Engineer: The target is a regulatory protein from an unclassified Geomicrobium, possibly a single domain of it.

Target sequence: MNDKPTNIGFGNIVPGERIISIVHADSAPTKRIVQESKERKMCIDATNGRKTRSIILMDSNHVVLSAIHLRRSAIVLAMNKENI

Starting design, a 76-residue minibinder: SPEVEKRIEETRRQLERNLERTREFLERQAERRGGTPEAYEQVEKDVEEIKKEFDETLREAERELREREERLRRRQ

In silico complex, binder last:
């Protein structure tokens, strides 16, 4: 497992190998995913009060809310820790 | 270019693995909500919607890789 921290442009450093996926906030399943995580106290709000633009699913079962909109190619890098 | 095509295929395989991990994540949420057939049916719908986003992501990554290669070739 790669333990190196990855800066994915969200203003936070997240270990890339812990990321399962990044989903846009206006995607159809996003509200259900976020609501379920809040009910279990597994939701981490990293928006600093700004509009949520993406959610990050973590292998720890946490959901992180982010205000940063990443280009899709940057999302691929963040999820897989590969340079394109 | 064979190098670009190899990178694209590696990316596709990684996204497929990530999508399967996403399915497992959503199944765990469904289990916590009682594990009903209806909950699992919703998981499949949600996975399909997320797959659409991953497919769009792959197409954009393909386009960007090919455009970058073309720009570099023109500078030679």
């Amino acid at each position: 497992m790669n333990d190196k921290p990855t800066n994915i442009g969200f203003g936070n450093i997240v270990p890339g190998e812990r990321i399962i996926s990044i989903v846009h906030a206006d995607s159809a399943p996003t509200k259900r995913i976020v609501q379920e995580s809040k009910e279990r106290k597994m939701c981490i709000d990293a928006t600093n009060g700004r509009k949520t633009r993406s959610i990050i699913l973590m292998d720890s079962n946490h959901v992180v809310l982010s205000a940063i909109h990443l280009r899709r190619s940057a999302i691929v890098l963040a999820m897989n820790k590969e340079n394109i | 270019s064979p190098e670009v095509e190899k990178r694209i295929e590696e990316t596709r395989r990684q996204l497929e693995r990530n999508l399967e991990r996403t399915r497992e994540f959503l199944e765990r949420q469904a289990e916590r909500r009682g594990g009903t057939p209806e909950a699992y049916e919703q998981v499949e719908k949600d996975v399909e919607e997320i797959k659409k986003e991953f497919d769009e992501t792959l197409r954009e990554a393909e386009r960007e890789l090919r455009e970058r290669e073309e720009r570099l070739r023109r500078r030679q």

How does it sit?

Analyst: Two binder helices lie across the target. On helix 1, F25 rests against target I20, L57, N61 and V63, while T11 and L15 meet target V76. On helix 2, E53 hydrogen-bonds to target H24 and S27, and other acidic residues pair with target R32, R71 and R72. These structures, and every verdict on whether an edit strengthens, weakens or maintains binding, are computed rather than measured.

Engineer: What does T11I/E49F/E53K do to the binder?

Analyst: The modelled interaction gets much weaker. I11 keeps the contact with target V76, and F49 lies against target S27 and P29, but K53 loses the hydrogen bonds to target H24 and S27. That loss is a plausible cause, though the edits aren't separated.

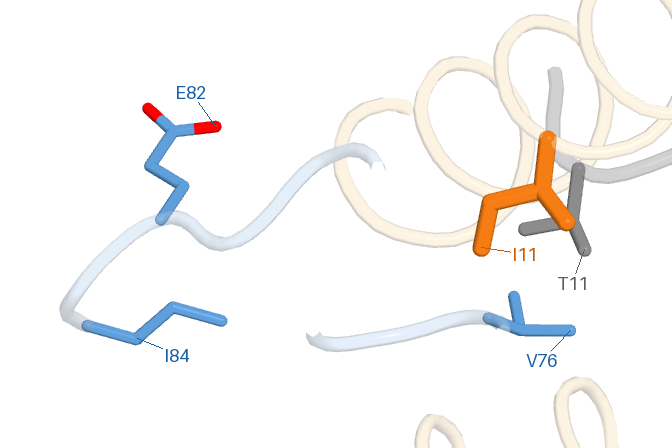
T11I near target V76, E82 and I84, with the old side chain gray, the new one orange and target residues blue. In every panel, a dashed line is a polar contact in that particular model; the text follows the consensus of the predictions, so the two can differ.

Engineer: And Q29R, on helix 1?

Analyst: It is predicted to impair binding. Arginine adds a salt bridge to target E36 and a hydrogen bond to target S37, but sits near the positive target R40, which loses its bond to the binder's backbone. Those costs may outweigh the gains.

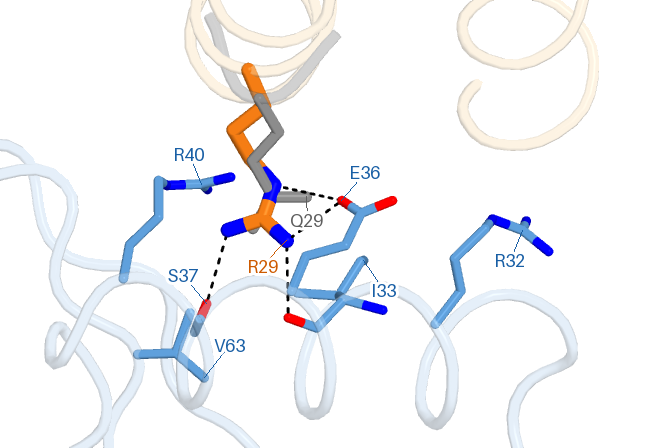
Q29R among target I33, E36, S37 and R40.

Engineer: How about E53S/T57W/E60W on helix 2?

Analyst: This variant comes out far behind in the prediction. It has no reliable placement, so its contacts are unknown. The original residues bond to target H24, S27 and R72, and a short serine with two bulky tryptophans may suit that polar surface badly.

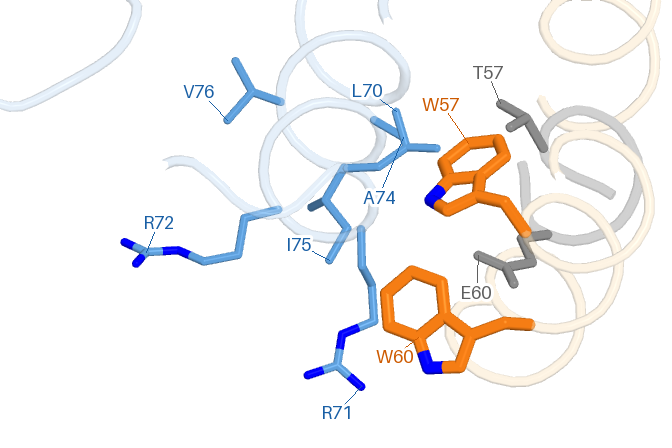
T57W and E60W beside target R71, R72 and V76.

Engineer: What happens with D46P/I50V/E60Q?

Analyst: Predicted binding is about the same, so the start remains the working design. Salt bridges from the edited positions to target R32 and R72 disappear, and the binder shifts, putting P46 against target I33 and V50 against target S21. Those bridges appear dispensable in this combination.

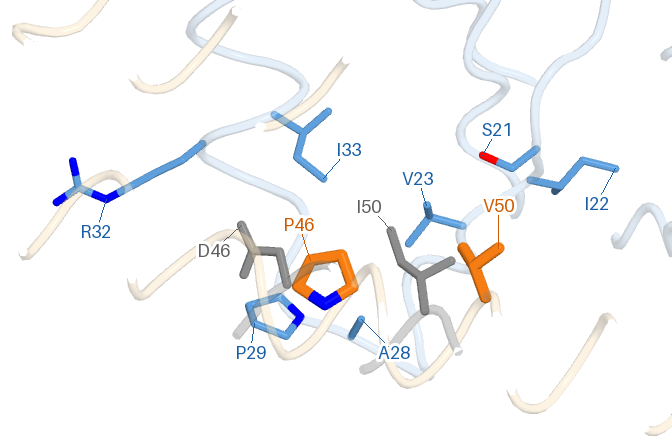
I50V and D46P with target S21, P29, R32 and I33.

Engineer: And R28D/Q42Y/D46I?

Analyst: It is a much poorer predicted binder. Y42 and I46 gain contacts around target P29 and I33, but the hydrogen bond from position 28 to target N61 goes, as does the salt bridge to target R32. The binder also shifts, and the extra packing apparently fails to compensate.

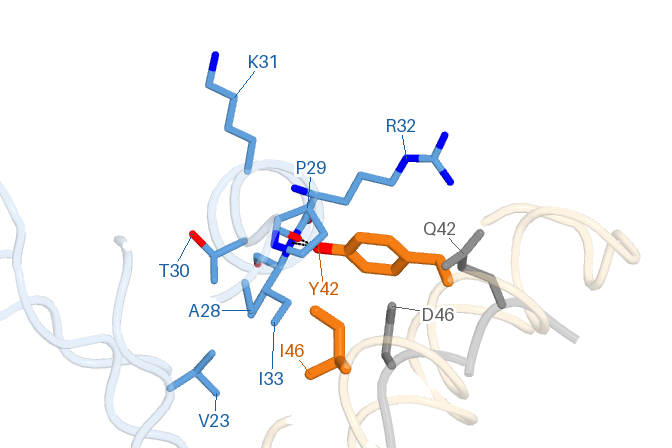
Q42Y and D46I near target V23, P29, R32 and I33.

Engineer: What about N18M, on helix 1?

Analyst: The modelled interaction gets stronger, and this becomes the working design. Asparagine only grazes target I20, M79 and N80, whereas methionine settles against target V76. A flexible, nonpolar side chain probably suits this largely hydrophobic patch better than an amide.

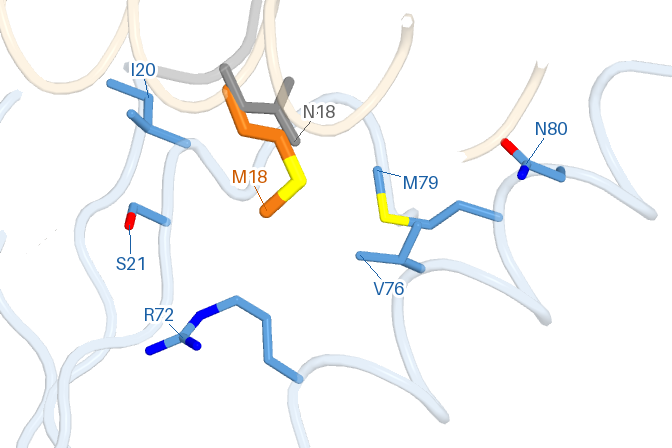
N18M with target I20, V76, M79 and N80.

Engineer: With M18 in place, what does E49V do?

Analyst: Predicted binding holds level, and the edit isn't kept. Either side chain touches target P29 from helix 2, suggesting that the negative charge contributes little here.

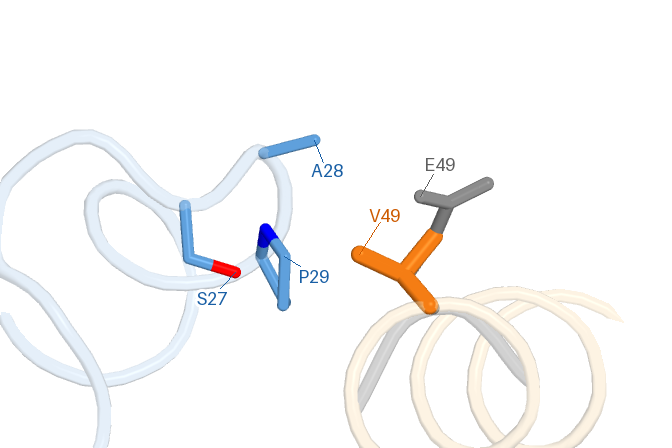
E49V beside target S27, A28 and P29.

Engineer: And T22Q/R33T/Q42M?

Analyst: Together they are predicted to impair binding greatly. Q22 still hydrogen-bonds to target S21 and M42 still meets target R32, but T33 loses the salt bridge to target E39. Binder F25 and E53 also lose contacts with target V63 and H24, respectively, so the damage may be spread out.

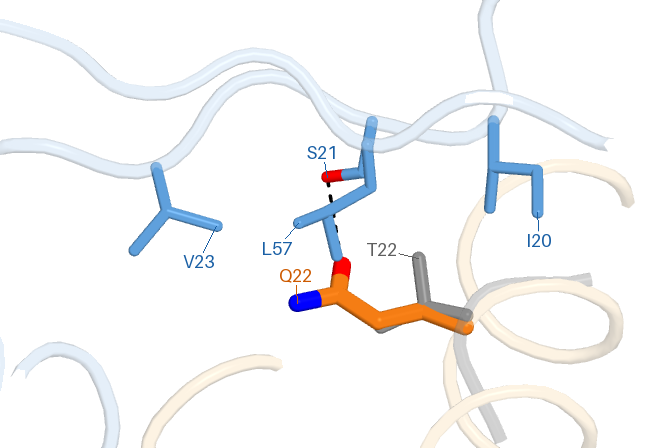
T22Q near target I20, S21, V23 and L57.

Engineer: How does T11I/Q29R/A61I fare?

Analyst: It comes out behind in the prediction. The isoleucines find contacts on the target, I11 with A78 and I61 with R71 and I75, and R29 pairs with target E36. However, hydrogen bonds to target N80 and the target I33 backbone vanish, which may cost more.

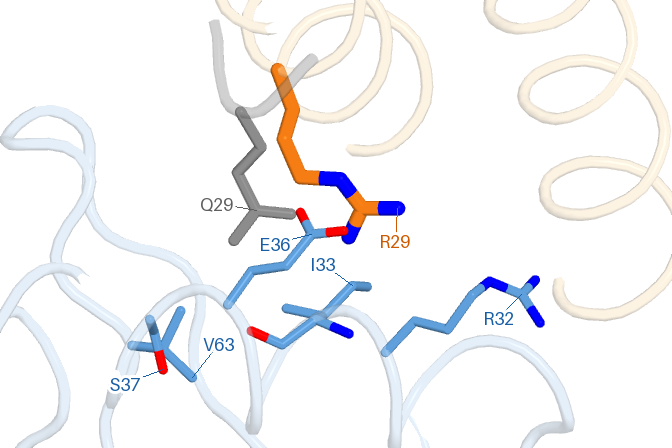
Q29R with target I33, E36 and S37.

Engineer: What about T22Q/R32K/I50V?

Analyst: That is a far poorer predicted binder, with no dependable binding arrangement. In the working design, these positions meet target S21, R40 and P29, respectively. T22Q now appears in two large setbacks, which casts suspicion on it without isolating it.

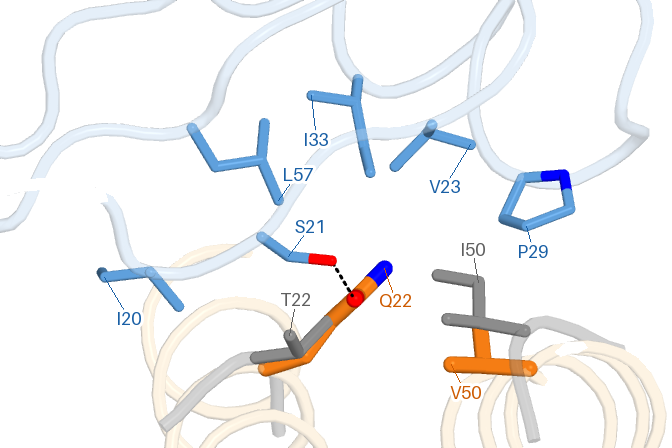
T22Q and I50V with target S21, V23, P29 and L57.

Engineer: And Q14V/R21N/L65F?

Analyst: This variant is predicted to improve binding, and all three edits join the working design. V14 extends its position's contacts from target V76 to M79 and N80. N21 gives up a salt bridge to target D59 and hydrogen-bonds to the backbone of target I20 instead of E17. F65 makes no consistent contact, so the helix 1 edits seem the likelier contributors.

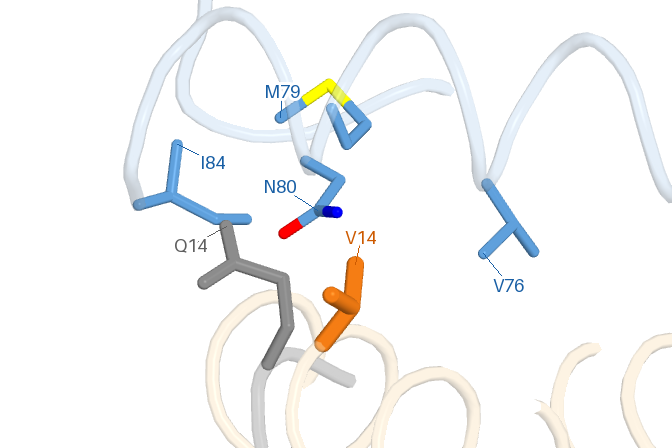
Q14V near target V76, M79, N80 and I84.

Engineer: What does T57D do on helix 2?

Analyst: The modelled interaction gets weaker. Aspartate replaces a hydrogen bond to target R72 with a salt bridge, but binder E60 no longer rests against that arginine, and binder V14 loses target M79 and N80. Another charge on this already acidic face may disturb the fit.

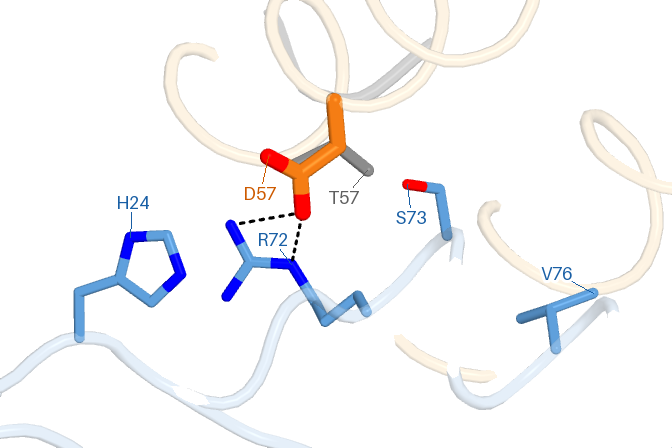
T57D beside target H24, R72, S73 and V76.

Engineer: How about M18T/Q29N/E53D?

Analyst: It falls far behind in the prediction. T18 still touches target M79, and D53 bonds to target H24 and R72, but N29 leaves target I33 and E36 for R40. Binder N21 also loses target I20. All three side chains are shorter, so reduced reach may matter.

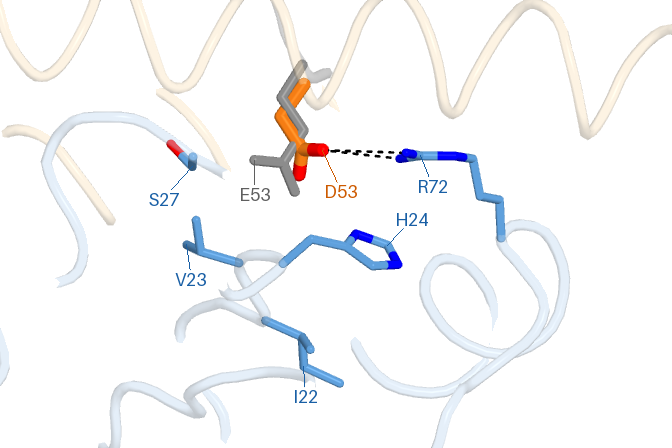
E53D with target H24, S27 and R72.

Engineer: And L15V/E49K/E64R?

Analyst: The modelled interaction weakens sharply. V15 and K49 retain their contacts with target V76 and P29, respectively. R64, however, loses the hydrogen bond to target S73 and puts a positive charge near target R71, making repulsion a reasonable suspect.

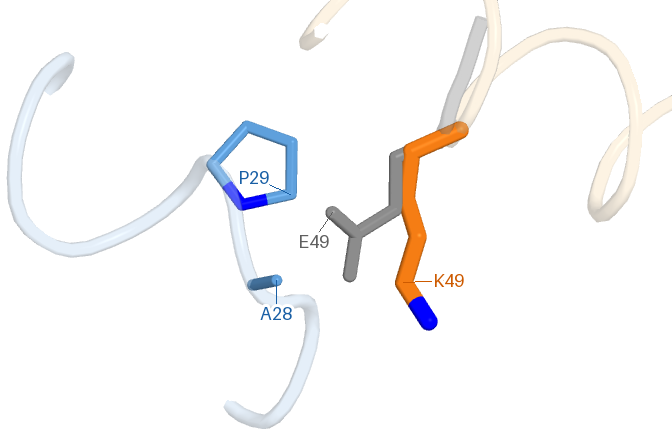
E49K beside target A28 and P29.

Engineer: What happens with V14W/R17N/M18N?

Analyst: It is a much poorer predicted binder. W14 meets target I22, L70, A74 and L77 as the binder shifts, N17 loses target I84, and N18 trades target M79 for hydrogen bonds to target S21 and I22. Tryptophan's bulk may force the move, and the variant also undoes the helpful N18M.

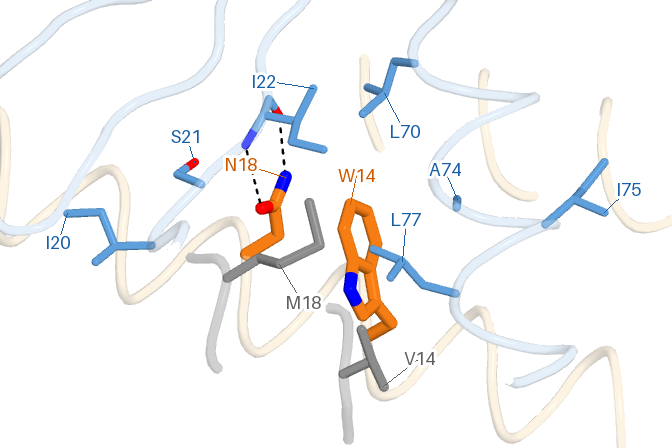
V14W and M18N among target S21, I22, L70, A74 and L77.

Engineer: And T11V/Q29M/E53Q?

Analyst: This comes out ahead in the prediction and becomes the working design. Position 11 moves from target V76 to the nonpolar I75 and A78. M29 loses a hydrogen bond but lies along target I33 and E36. Q53 keeps its bond to the target H24 backbone and adds one to target S27. Both hydrophobic fit and polar bonding may contribute.

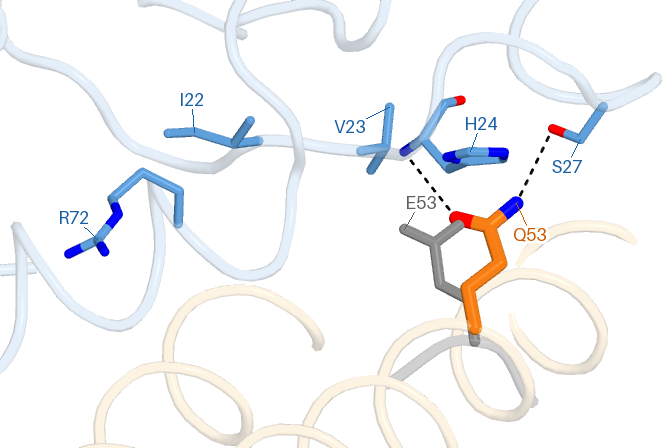
E53Q near target H24, S27 and R72.

Engineer: What about E10N, on helix 1?

Analyst: Predicted binding is essentially unchanged, so E10 stays. Both side chains merely brush the target around A78, which fits a peripheral role.

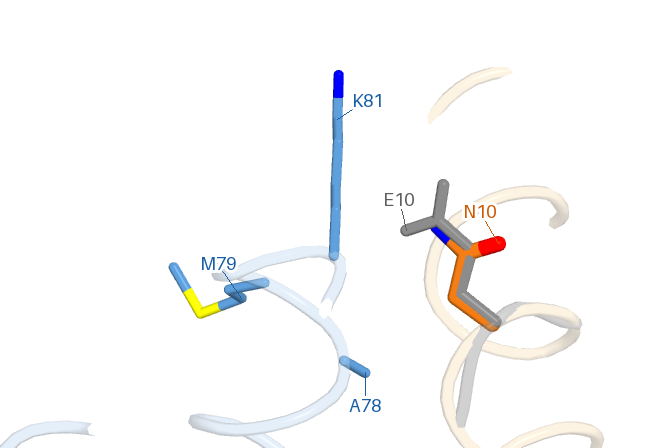
E10N with target A78, M79 and K81.

Engineer: Which design is best overall?

Analyst: The one carrying T11V/Q14V/N18M/R21N/Q29M/E53Q/L65F, a far better predicted binder than the start, with a confidently modelled interface.

Final sequence: SPEVEKRIEEVRRVLERMLENTREFLERMAERRGGTPEAYEQVEKDVEEIKKQFDETLREAEREFREREERLRRRQ

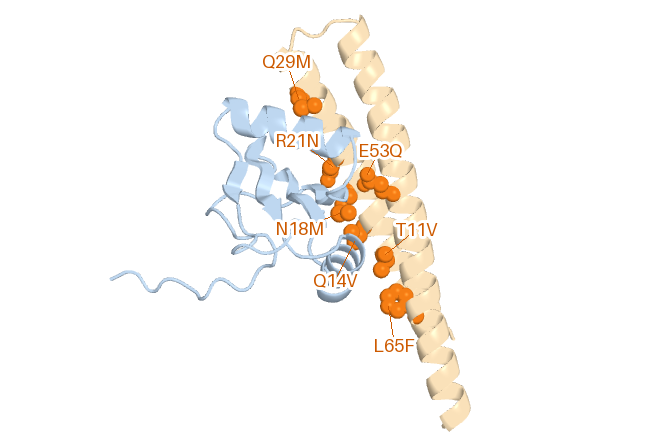
The final complex, with the target pale blue, the binder pale orange and side chains that differ from the start as orange spheres.

Engineer: So what does this target want from a binder?

Analyst: The predictions favor a largely nonpolar face on helix 1. Compact valines at 11 and 14 meet target I75, L77 and A78, M18 ends up against target S21 and I22, F25 covers target I20, I33, L57 and V63, and M29 lies on target I33. Small polar residues at 21 and 22 hydrogen-bond to the target strand at I20 and S21. Only N18M shows a benefit alone; the other gains come in groups.

On helix 2, they favor a hydrogen-bonding side chain at 53, such as glutamine, that reaches target H24 and S27. Beside it, hydrophobic I50 and F54 meet target V23, and further along, E60 and E64 pair with target R71. Binder positions 10 and 49 tolerate losing their charge.

The predictions disfavor arginine at 29 and aspartate at 57, even though each adds a salt bridge. Less certainly, because the edits come in combinations, they also argue against glutamine at 22, aspartate at 28, a positive or shortened side chain at 53, arginine at 64, and tryptophan at 14, 57 or 60.